# Side-chain swaps in a nanobody against a rhodanese domain

The target is a bacterial rhodanese domain-containing protein: MVARKTIDELLAQARAGLVRVGPHEARDAIRGGALLIDIRSESQRAADGIVPDAIWFARNVLEWRCDPSCEARDDRVGGLERRLIVMCDAGYQSSLGAATLQQLGFASATDLVGGFQAWRAAGLQVAALVETSETR

The starting nanobody, numbered sequentially along its chain: EVQLVESGGGLVQAGGSLRLSCVASGISISKYGYAWYRQPPGNERDWVATIFEDLLFYADSVKGRFTVSRDNAKNTLYLQMNSLEPEDTATYYCWDAYRKIWGQGTLVTVSS

Backbone model:
Amino acid sequence: MVARKTIDELLAQARAGLVRVGPHEARDAIRGGALLIDIRSESQRAADGIVPDAIWFARNVLEWRCDPSCEARDDRVGGLERRLIVMCDAGYQSSLGAATLQQLGFASATDLVGGFQAWRAAGLQVAALVETSETR
Amino acid sequence: EVQLVESGGGLVQAGGSLRLSCVASGISISKYGYAWYRQPPGNERDWVATIFEDLLFYADSVKGRFTVSRDNAKNTLYLQMNSLEPEDTATYYCWDAYRKIWGQGTLVTVSS
Repeated sequence: MVARKTIDELLAQARAGLVRVGPHEARDAIRGGALLIDIRSESQRAADGIVPDAIWFARNVLEWRCDPSCEARDDRVGGLERRLIVMCDAGYQSSLGAATLQQLGFASATDLVGGFQAWRAAGLQVAALVETSETR
Repeated sequence: EVQLVESGGGLVQAGGSLRLSCVASGISISKYGYAWYRQPPGNERDWVATIFEDLLFYADSVKGRFTVSRDNAKNTLYLQMNSLEPEDTATYYCWDAYRKIWGQGTLVTVSS
């Protein structure tokens, strides 16, 4: 059997390079110019709502929407110096995403500890998604 | 019916300690997010601390002095407040983030 890494080992490796933020730290960072990126699925957003100040890139397209060399890049991301904060539902896959964004050159990229669920549990603002039939 | 009832408030001298309790009924507190807020006289409610699963978050103004915890067997949330300052004077509320339900509040007065 060949040596492999478990998902917990991959998460630990990813998080070693991140300065992760809690919900209120993230809110303050957004007020200071950081970008919160919601990577949850359409169904999660429809079921639980959204963070109004976040932009949305589904996890499966995150890197292509951010990479400066990619034609699909979204201009709202800004330059490589921008602090990007990735938010998934519970704060796991966002750590993998944030680590990959650092490899793309976003040296300050990180993720939200506890994800959307911790944001909501902290009492921070959420809003309903307008229409669940929209496609991406 | 879900209810949250805070207790443990009172008058305390600066530098002292209090422990607040929030007893939940009609729901188990083991899975959902719960927060403590406080409302100083004449001001809006300010966030103090959040407990969600094993995650704990604190406002900068209370880090190192306050500790949130829960006892699932008693279905009770706690806020241990140490090194109290007059600026901690407020009515303290617990909050069920999932059902968006507030408790009635318990008054803490810190005198100098």

Every structure and every change in binding here is a computer prediction, not a measurement.

## A35Y

The first mutant puts tyrosine in place of the nanobody's A35, in CDR1. The starting design has no reliable docked position, so the alanine has no known partners. Computed binding goes down. The mutant also fails to settle on the target, leaving no contacts to explain the drop, and the start remains the incumbent.

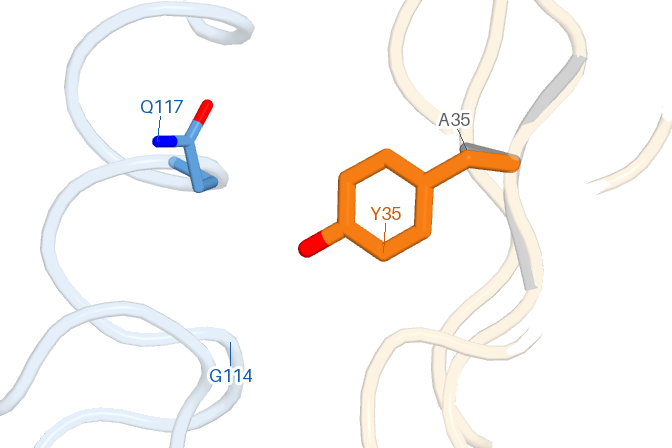
A35Y near target G114 and Q117, with the old binder laid onto the new pose, the old side chain gray, the new one orange and target residues blue. Dashes in these pictures mark polar contacts in a single prediction; the text counts only contacts that most of the models share.

## Y34A

Next door in CDR1, Y34, also without known partners, shrinks to alanine. Computed binding goes up sharply, making this the new incumbent. The nanobody now docks convincingly, although A34 only grazes the target's A121. With so little direct contact, the likely benefit is the removal of a ring that hindered docking or distorted the loop.

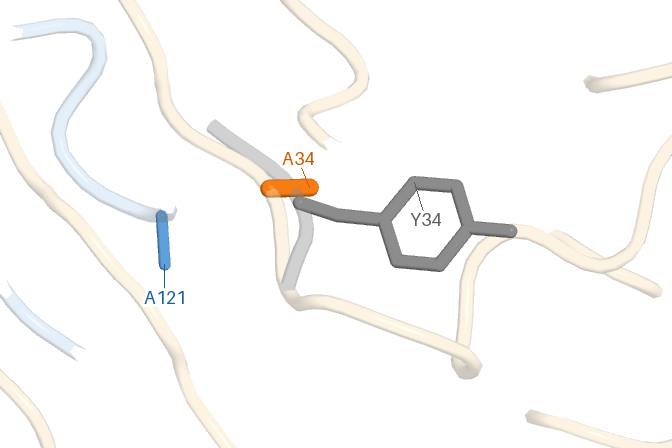
Y34A beside target A121.

## F57Y

The nanobody's F57, in CDR2, rests against the target's G22, P23, V113 and A118. Tyrosine adds a hydroxyl to its ring. Computed binding goes down steeply, and the swap is dropped. The model can no longer place the nanobody reliably. This patch is largely nonpolar and probably offers the hydroxyl neither room nor a partner.

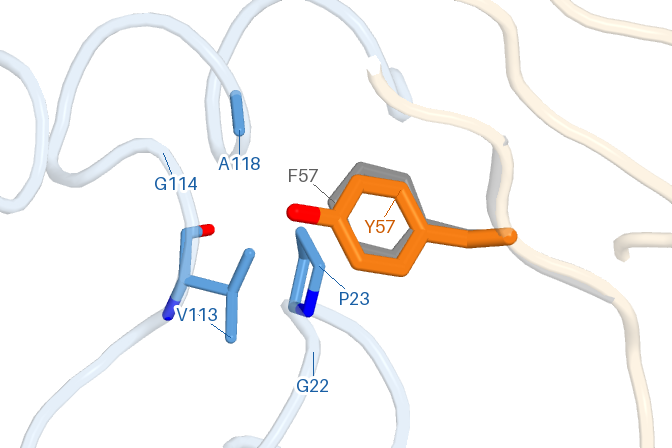
F57Y laid onto the earlier design's pose, with target G22, P23, V113, G114 and A118.

## F57Q

The same phenylalanine, with the same nonpolar partners, becomes glutamine. The incumbent stays, as computed binding goes down a long way. Docking again becomes uncertain. Glutamine lacks the broad ring and, like tyrosine, brings a polar tip to a surface that seems to prefer plain hydrocarbon.

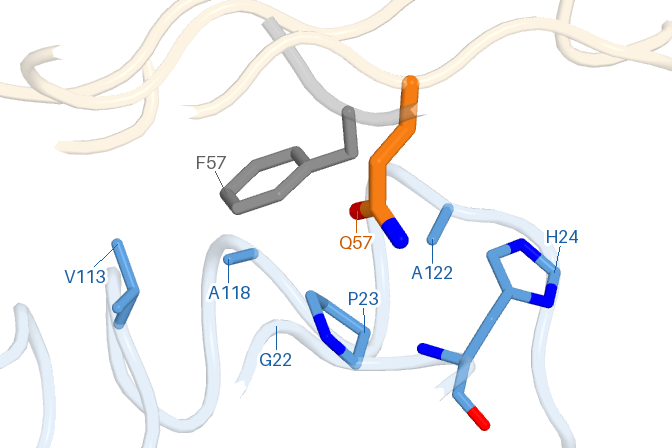
F57Q with target G22, P23, H24, V113, A118 and A122.

## G33S

G33 in CDR1 just brushes the target's A121, and this swap gives it a serine side chain. Down goes computed binding, by a wide margin, so glycine stays. The mutant has no dependable pose. Even serine may be too big here, or the loop may need a backbone shape that only glycine adopts easily.

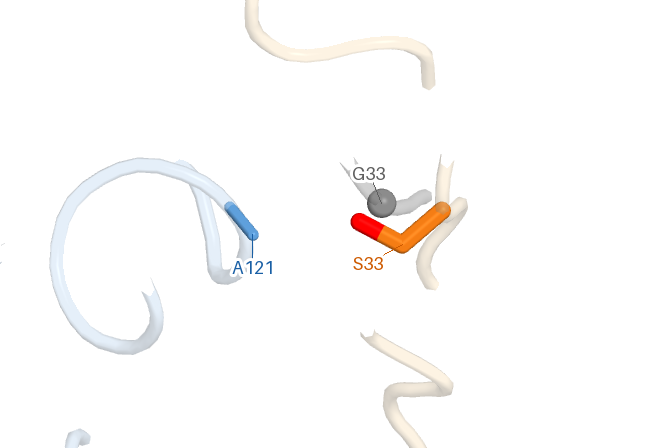
G33S beside target A121.

## T50M

T50 in CDR2 lies against A121 and A122, at the end of a target helix. With methionine there, computed binding goes down, and the incumbent holds. The nanobody docks differently, with M50 touching A121 but not A122. Alanines allow a close approach, so a longer side chain plausibly forces a different fit.

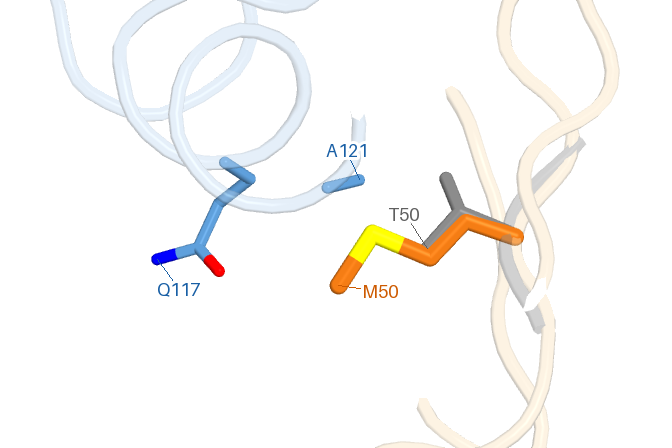
T50M with target Q117 and A121, the old binder laid onto the new pose.

## E53Q and A97G

E53 in CDR2, which has no lasting target contact, becomes glutamine, while A97 in CDR3, which presses on the target's A121, becomes glycine. Computed binding goes up substantially, and both swaps are carried forward.

Q53 still has no regular partner, and G97 only skims the target's R120. Elsewhere, the nanobody's A35 now meets A122 and its Y98 meets R120. Losing a methyl may let the surfaces close up, but removing the charge could matter too, and neither swap is tested alone.

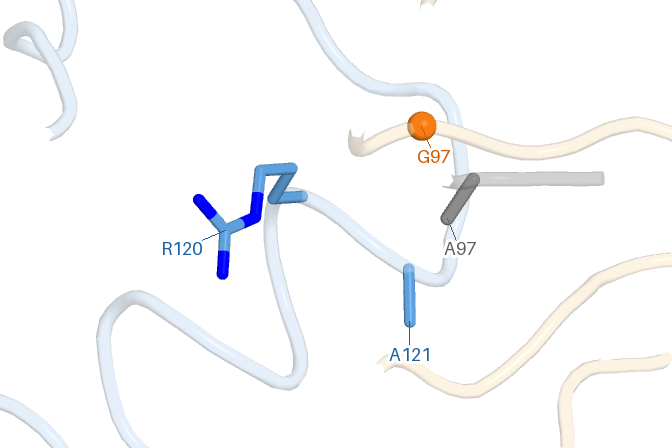
A97G with target R120 and A121.

## Y32V and K100G

Y32 in CDR1 lightly touches the target's R120 and A121, and K100 in CDR3 grazes V126. They become valine and glycine. The pair sends computed binding down and is discarded. V32 only brushes A121, G100 has no steady partner, and the nanobody's Y98 comes off R120. These marginal residues may support their neighbours, though either swap could be responsible.

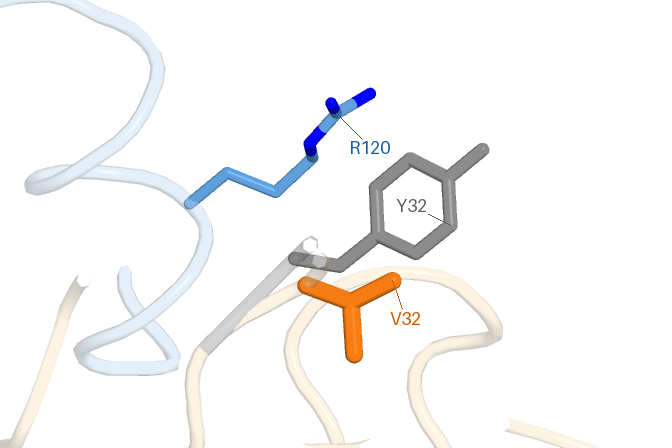
Y32V near target R120.

## A34M and T50I

The nanobody's A34, in faint contact with the target's A121, becomes methionine, and T50, against A121 and A122, becomes isoleucine. Computed binding goes down heavily, so neither is kept. No reliable pose survives. The swaps cannot be separated, but crowding would fit the earlier results with tyrosine at 34 and methionine at 50.

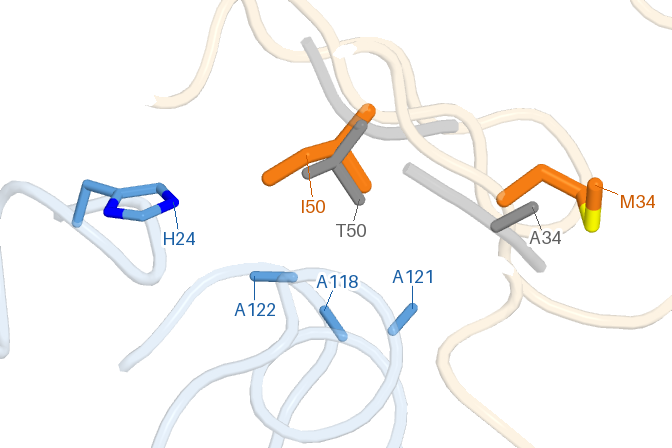
T50I and A34M with target H24, A118, A121 and A122.

## W95H

W95 in CDR3 leans on G123, in the target loop just past the helix. Histidine offers a smaller, more polar ring. Computed binding goes up strongly, and the mutant takes over as incumbent. H95 makes only glancing contact with G123, which does not itself explain the gain. Perhaps tryptophan's bulk kept the surrounding surfaces from seating well.

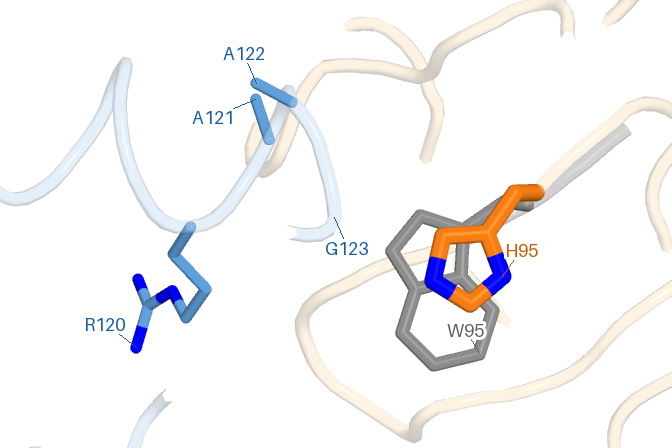
W95H with target R120, A121, A122 and G123.

## F52Y and Y98K

F52 in CDR2 covers the target's Q117, A118 and A121, and Y98 in CDR3 lies against R120. They become tyrosine and lysine. Computed binding is about level, and the incumbent stands. Y52 keeps the same partners, and K98 still lies against R120 despite their like charges. Both swaps may be tolerated, or their effects may cancel.

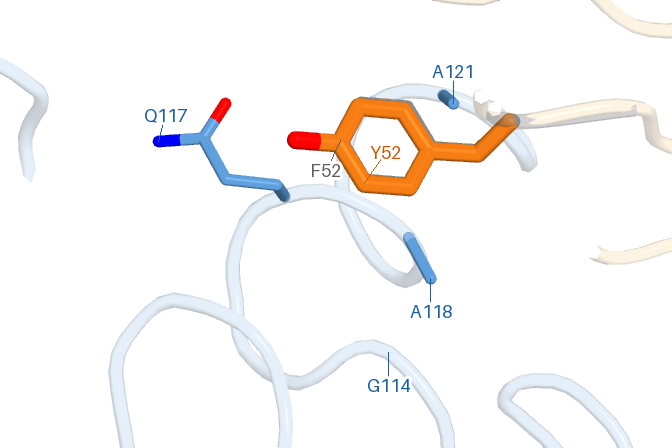
F52Y with target G114, Q117, A118 and A121.

## L55N and F57L

In CDR2, L55, which touches the target's V113, becomes asparagine. F57, spanning G22, P23, V113 and A118, becomes leucine. Computed binding goes down markedly, and both are set aside.

N55 still meets V113, but L57 reaches only G22 and P23. The nanobody's F52 also loses A121, and K100 loses the hydrogen bond it now makes to the backbone of the target's V126. Leucine probably covers too little of the patch, though the polar N55 may contribute.

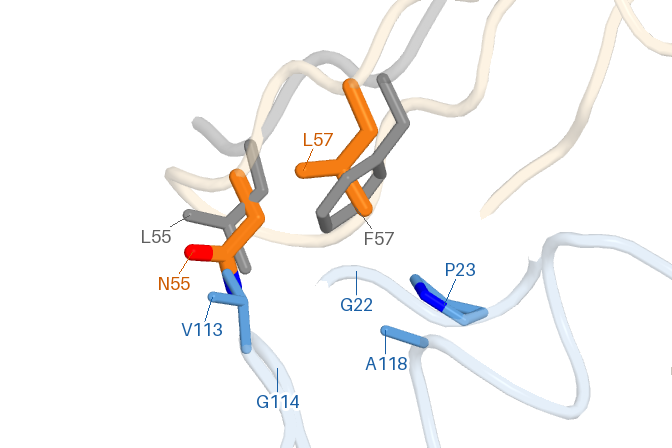
F57L and L55N with target G22, P23, V113, G114 and A118.

## A35M

The nanobody's A35, now nestled against the target's A122, grows to methionine. The result is a large step down in computed binding, so alanine stays. M35 still touches A122, but the framework's Y37 loses its hydrogen bond to that residue's backbone, and T50 leaves A121 and A122. The extra bulk likely props the surfaces apart, consistent with tyrosine's earlier drop here.

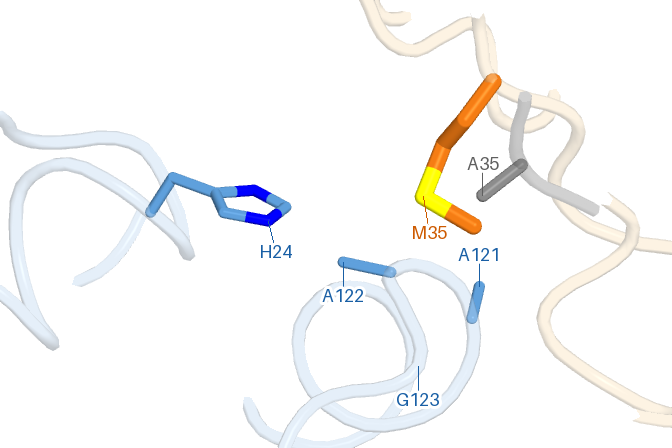
A35M with target H24, A121, A122 and G123.

## Y32L and F57L

Leucine replaces both the nanobody's Y32, which brushes the target's R120 and A121, and its F57, on the patch around P23 and V113. Computed binding goes far down, leaving the incumbent in place. L32 has no stable contact, L57 holds only P23, and K100's hydrogen bond to V126 disappears. Both mutants with L57 lose V113 and A118 at that position, which casts suspicion on it, though Y32L may also cost something.

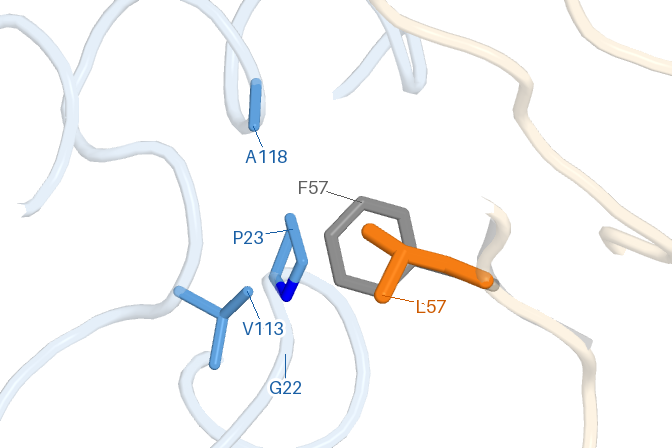
F57L with target G22, P23, V113 and A118.

## F52L

F52 in CDR2, lying across the target's Q117, A118 and A121, becomes leucine. Computed binding hardly moves, and the incumbent is retained. L52 reaches the same residues, suggesting that this stretch of helix needs nonpolar cover but not necessarily a ring.

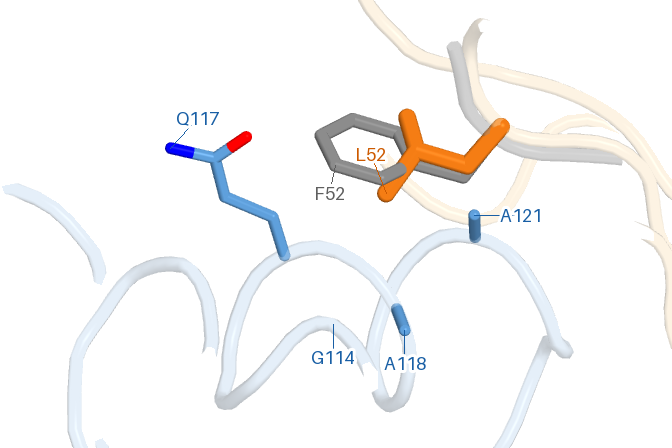
F52L with target G114, Q117, A118 and A121.

## What this target wants

The best design carries Y34A, E53Q, A97G and W95H. It docks confidently, and its computed binding is far above that of the start.

Its sequence: EVQLVESGGGLVQAGGSLRLSCVASGISISKYGAAWYRQPPGNERDWVATIFQDLLFYADSVKGRFTVSRDNAKNTLYLQMNSLEPEDTATYYCHDGYRKIWGQGTLVTVSS

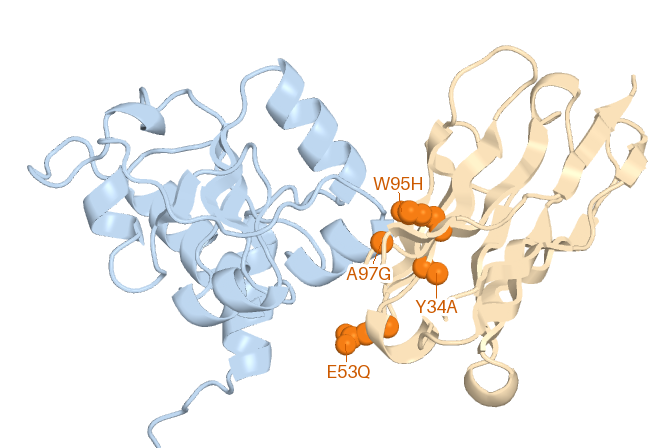
The final complex, with the target pale blue, the nanobody pale orange and side chains that differ from the start as orange spheres.

The predictions favor a close fit around the target's helical Q117, A118, A121 and A122. That means compact binder residues: G33, A34, A35 and T50. Histidine beats tryptophan at 95, and glycine at 97 does well in company with Q53.

Larger nonpolar side chains belong mainly in CDR2. F57 covers the target's G22, P23, V113 and A118, with L55 also on V113, and every mutant that replaces F57 fares much worse. Position 52 is more forgiving, accepting leucine or, alongside Y98K, tyrosine.

The remaining contacts come from the binder's W47 on the target's H24, Y98 on R120, and hydrogen bonds from Y37 and K100 to the backbones of A122 and V126. Y32 is prudent to keep, though it is never changed alone.

Above all, the predictions argue against polar groups at binder position 57 and added bulk facing the target's A121 and A122, where a bigger side chain can keep a contact of its own while costing its neighbours theirs.